The binder covers one face of a β-sheet in the DUF2188 domain-containing protein of Luteibacter anthropi, where exposed aromatic and aliphatic side chains are bordered by loops and charged residues. All structures and outcomes described here come from computational prediction, without experimental confirmation.

Target sequence: MSPIFIFYPEINGRSWRVLVSGGKKTEFAKEGQAVAFAMSSAETLKRRGRAVKVFKESLAGHWVQLPIPVSSTQLPLGG

The starting design is an 87-residue minibinder that meets this face mainly through its second and fourth helices: MSEEEKLEELKRRSREILEKYFGKNYDREKLDIMIEYVPEELEGVPLEEILRLVEEDFRAAKKKGLSANEAMKAMAFAFNERFGENN

Backbone model:
């Protein structure tokens, strides 16, 4: 499983950081940009046959799993 | 050993290591999630080598006075610094 992490900005920073498993650390000015990048990265990994989960750090420092949109169905088994 | 078996053993052994330095008062689910990051950074690396790095990172975090939960995050950053594409 390939996790993707979105880190809450540091105290005096405004940059959202994204870690993609096996990839580079990337920074964004806005949460929405970081989330969009994480979801694009997740889609790429899924197309390559990888199981992927996206986690966002809350203000309190906890991981919150974000749902990854599915194309036309929820699961191959008719989900 | 399959990748699934390697991951489950890594989680088990990493819980043991974290508890060695921080005790049992920690968010186990958070640890399990953070550990899944580790194998993806180190494909092809023997399990014992990965565990050595995990222990190194938890020991350093304990020395810095981090909580168990903070140590898990520091481990992910440390693995990214060692093996991420940004080097």
């Amino acid at each position: 499983m390939s996790p993707i992490f979105i880190f809450y900005p540091e105290i005096n920073g405004r940059s959202w950081r994204v870690l993609v498993s096996g990839g580079k650390k990337t920074e964004f000015a806005k949460e929405g940009q970081a989330v969009a990048f994480a979801m694009s990265s997740a889609e790429t990994l899924k197309r390559r046959g990888r199981a992927v989960k996206v986690f966002k750090e809350s203000l309190a420092g906890h991981w919150v799993q974000l749902p990854i949109p599915v194309s036309s169905t929820q699961l191959p088994l008719g989900g | 050993m399959s990748e699934e078996e390697k991951l489950e053993e890594l989680k088990r052994r990493s819980r043991e290591i974290l508890e060695k330095y921080f005790g049992k008062n920690y968010d186990r689910e958070k640890l399990d999630i953070m550990i899944e990051y580790v194998p993806e950074e180190l494909e092809g690396v023997p399990l014992e080598e990965i565990l050595r790095l995990v222990e190194e990172d938890f020991r350093a975090a304990k020395k810095k006075g981090l909580s168990a939960n903070e140590a898990m995050k520091a481990m992910a950053f440390a693995f990214n610094e060692r093996f991420g594409e940004n080097n």

The first mutant makes two replacements in helix 2, Y37F and E40D. Binder Y37 rests on target P3, while E40 touches target M1, hydrogen-bonds to S2 and forms a salt bridge with R50. The mutant ranks better and becomes the best design so far. F37 lies against target F5, L19, V20 and S21, and D40 retains the links to S2 and R50. Losing the hydroxyl may let the ring settle among nonpolar groups, though either replacement could be responsible.

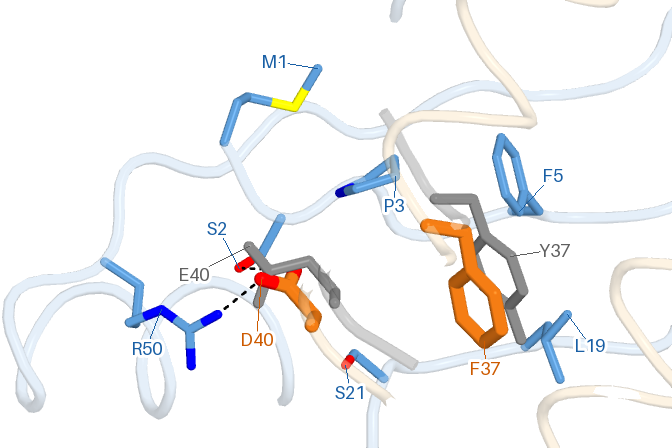
Y37F and E40D near target P3, F5, L19 and R50, with old side chains gray, new ones orange and target residues blue. The close-ups each come from a single predicted structure, whose polar contacts are dashed; the text goes by what most predictions agree on, which may be fewer bonds.

K30E, F37M and E41K come next. Besides the ring at 37, they replace K30, which contacts target E57, G61 and W63, and E41, which hydrogen-bonds to target S21 and G22. This design ranks far worse. No reliable binding pose emerges, so any explanation is tentative, but E30 would bring a negative charge toward target E57.

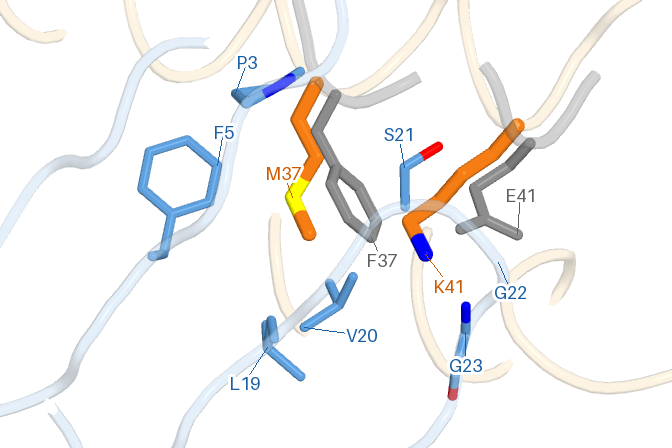
F37M and E41K with target F5, L19, S21 and G22.

In the mutant carrying L42A and A76I, the original leucine has no consistent target contact and the alanine only grazes target L19. It ranks far higher, and both replacements are carried forward. I76 reaches target F5 and L19, plausibly adding nonpolar burial, while A42 stays out of contact and could act indirectly.

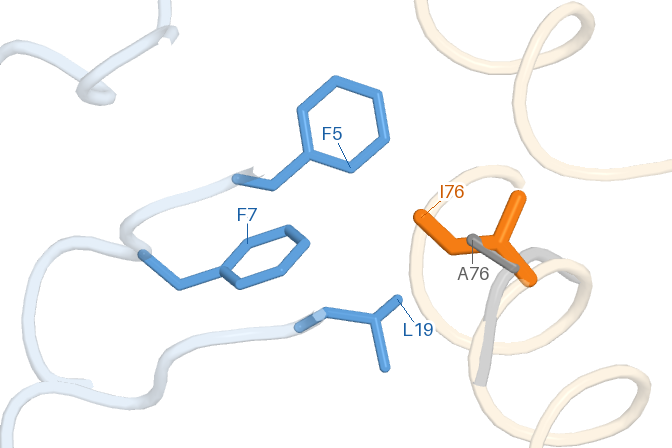
A76I beside target F5, F7 and L19.

K30F, E36M and F77D alter the lysine again, a glutamate lying on target M1 and P3, and a ring covering target F7, R17 and L19. The result ranks far lower. F30 keeps only target W63, M36 only M1, and D77 trades its packing for a salt bridge with target K25. That ion pair probably cannot repay the lost packing and polar bonds.

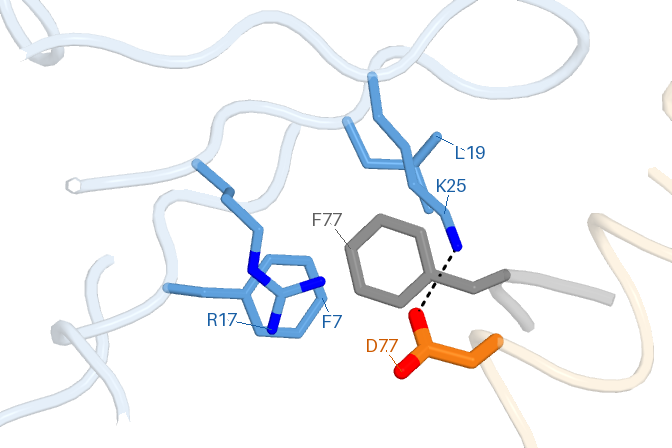
F77D with target F7, R17, L19 and K25.

F77I replaces the same ring, together with G84Y at a loop residue that skims target G22. The pair ranks worse. Although Y84 spreads over target G22, G23 and K24, I77 reaches only F7, suggesting that a branched aliphatic group covers this patch less well than a flat ring.

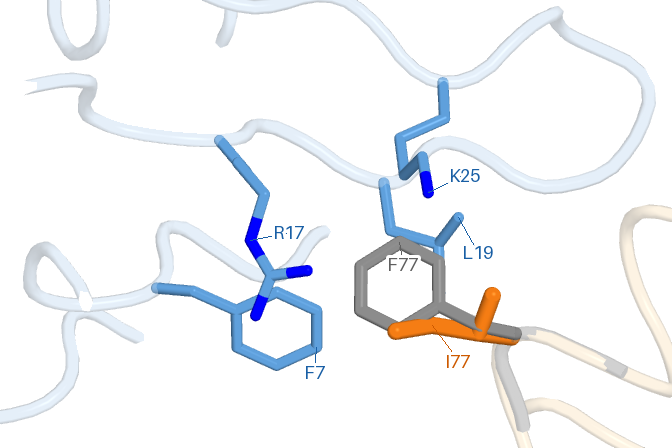
F77I with target F7, R17 and L19.

K30R and F37L preserve the chemical character of the lysine near target E57 and the ring that now spans target P3, F5, L19, V20 and S21. The mutant ranks lower. R30 keeps the salt bridge and hydrogen bond but no longer packs against target G61, and L37 misses V20. Shape therefore seems to matter at one or both positions.

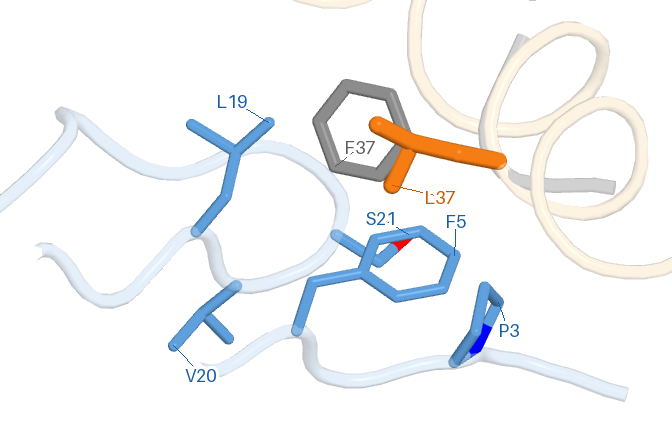
F37L among target P3, F5, L19, V20 and S21.

K30W, I33L and N80I change the lysine, an isoleucine seated on target F5, F55 and W63, and an asparagine that touches target L19 and hydrogen-bonds to the G23 backbone. Together they rank far worse. W30 contacts target F5 and W63, L33 only F55, and I80 only L19. Lost polar bonds and a poorer fit at 33 may both contribute.

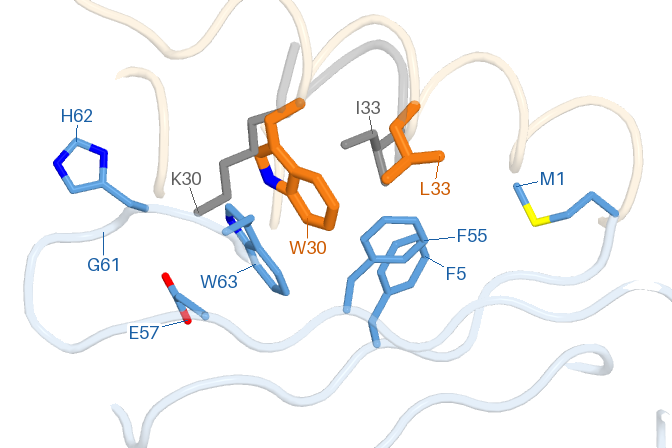
K30W and I33L near target F5, F55, E57 and W63.

Another mutant combines D27T, M34N and G84D. Binder D27 hydrogen-bonds to target H62, M34 lies on target F5 and W63, and G84 is at the margin. It ranks far below the best design so far. T27 and D84 scarcely meet the target, while N34 hydrogen-bonds to target W63 but leaves F5. A short amide probably suits this aromatic patch poorly.

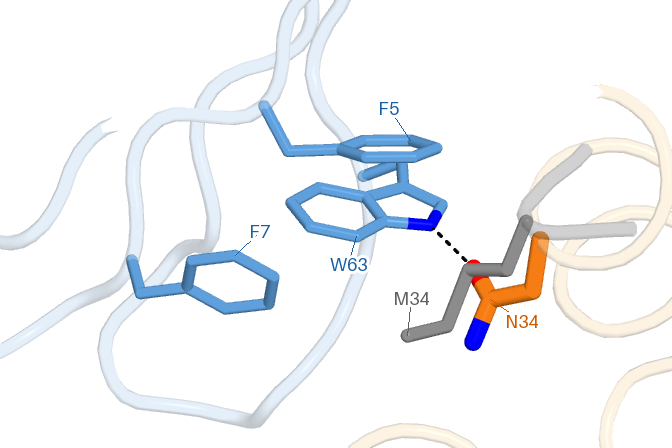
M34N with target F5, F7 and W63.

D27E, K30H and E36R affect the binder's contacts with target H62, with E57, G61 and W63, and with M1 and P3, respectively. The design ranks far lower. E27 loses its hydrogen bond, H30 retains only target W63, and R36 only M1. The missing salt bridge to target E57 is one likely cost.

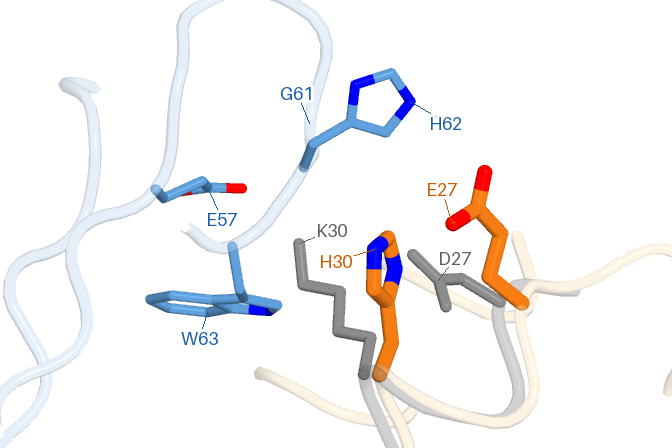
K30H and D27E beside target E57, G61, H62 and W63.

E36K and F37H replace the neighbors that share target P3, with F37 also extending to F5 and L19. This mutant ranks far worse. Both new residues leave target P3, and although H37 hydrogen-bonds to target S21, binder I76 loses its packing. A polar ring is probably a poor match for these nonpolar surroundings.

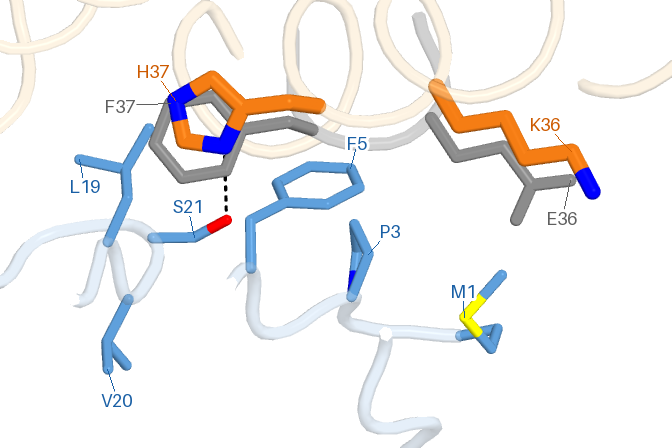
F37H and E36K near target M1, P3, F5 and S21.

I33M and F77M put methionines in place of the isoleucine on target F5, F55 and W63 and the ring on target F7, R17 and L19. The ranking falls. M33 lets go of target W63, M77 of L19, and binder K30 loses its salt bridge. Flexible chains may fill these sites less snugly.

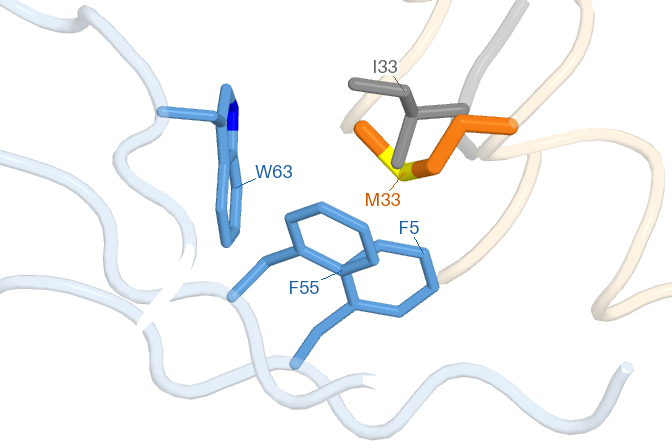
I33M with target F5, F55 and W63.

I76A removes the side chain reaching target F5 and L19, and G84S changes the glycine near target G22. The combination ranks worse. S84 hydrogen-bonds to the target's G23 backbone, but A76 only brushes L19. Reduced packing or the loss of a flexible glycine could account for this.

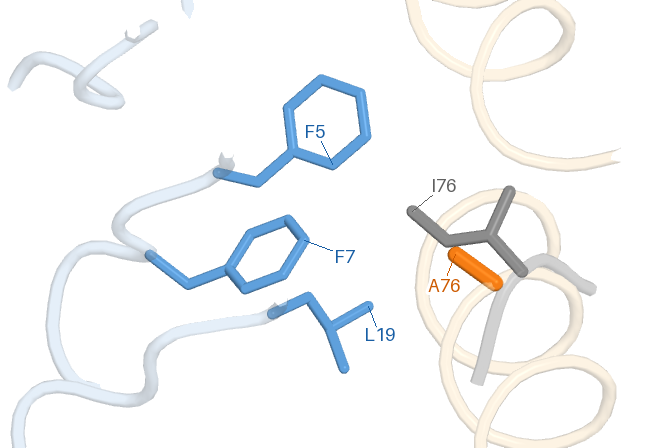
I76A beside target F5, F7 and L19.

I76A is then paired with P39A and E41V. Binder P39 has no regular target contact, whereas E41 hydrogen-bonds to target S21 and G22. This mutant ranks higher and becomes the best design so far. A39 stays off the target and V41 and A76 touch it only lightly, but new hydrogen bonds join binder K30 to target W63 and binder N80 to target G22. Removing a proline may improve helix 2, although the replaced residues' contacts do not explain the gain. Isoleucine at 76 is evidently dispensable here.

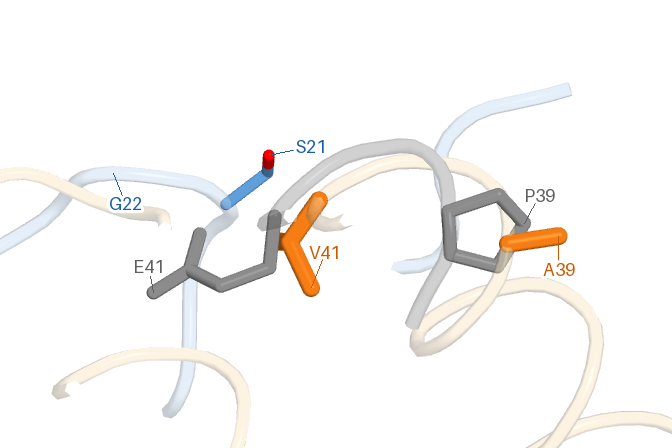
E41V and P39A with target S21 and G22.

D27E and F37H revisit the aspartate bonded to target H62 and the ring stretching from target P3 to S21. The design ranks far worse. E27 touches target H62 without a hydrogen bond, and H37 loses V20 and S21. Histidine again appears ill suited to 37, though it is never tested alone.

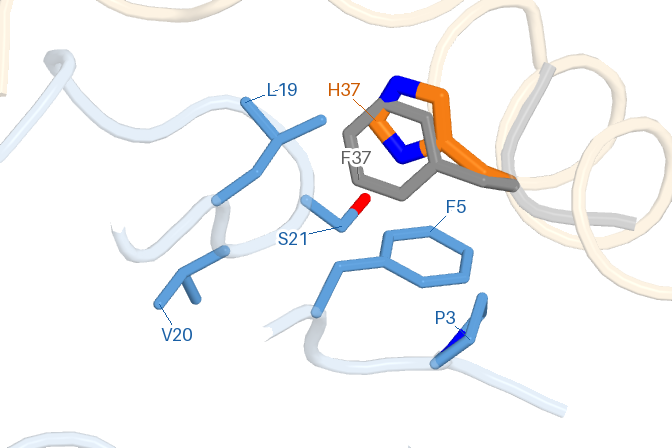
F37H among target P3, F5, L19, V20 and S21.

I33V shortens the residue on target F5, F55 and W63, and E85R reverses a charge that just reaches target G22. The ranking is essentially unchanged, and neither is kept. V33 preserves the aromatic contacts, perhaps because it shares isoleucine's β-branching, while R85 remains peripheral.

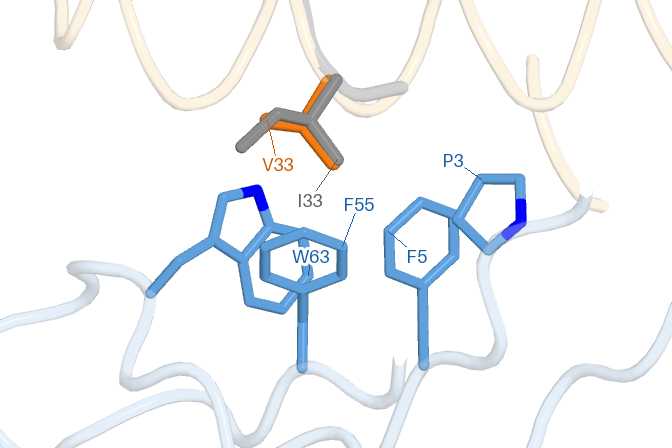
I33V with target F5, F55 and W63.

D27L and N87Y replace the aspartate on target H62 and a terminal asparagine with no lasting target contact. The mutant ranks better, and both are retained. L27 still leans on target H62. Y87 lies against target S21, G22 and R50 and hydrogen-bonds to R50 and, through its backbone, R48, while binder E43 gains a salt bridge with target R50. The enlarged interface is a likely reason, but L27 may contribute.

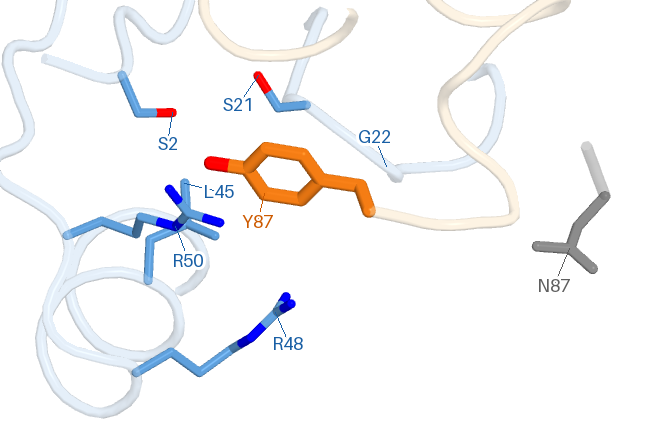
N87Y near target S21, G22, R48 and R50, with the old binder laid onto the new pose.

This mutant is the best design overall. It ranks far above the start, has a confidently predicted interface, and carries D27L, Y37F, P39A, E40D, E41V, L42A and N87Y: MSEEEKLEELKRRSREILEKYFGKNYLREKLDIMIEFVADVAEGVPLEEILRLVEEDFRAAKKKGLSANEAMKAMAFAFNERFGENY

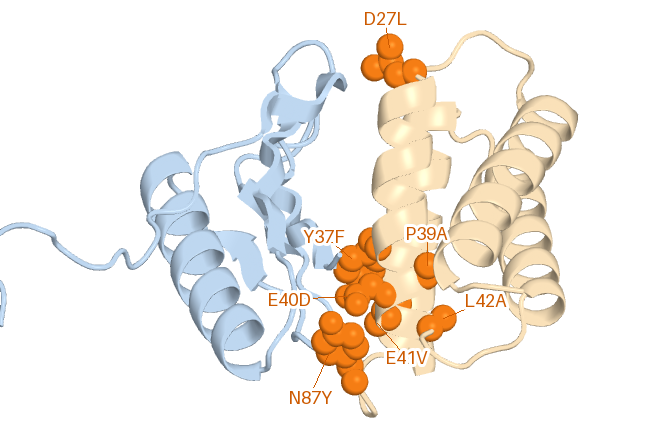
The final complex, with the target pale blue, the binder pale orange and side chains that differ from the start as orange spheres.

The predictions favor a nonpolar center with well-placed polar groups around it, although most evidence comes from combined replacements. On the binder, they favor phenylalanine at 37 and 77, flanking target L19, and isoleucine or valine at 33 with methionine at 34 over target F5 and W63. At the edges, lysine at 30 pairs with target E57 and G61, aspartate at 40 with target S2 and R50, and asparagine at 80 with the target backbone from V20 to G23, while tyrosine at 87 extends the interface toward target R48 and R50. The changes to avoid are polar side chains at 34, 37 or 77, aliphatic substitutes for either phenylalanine, and replacements of K30, all of which occur only in lower-ranking mutants.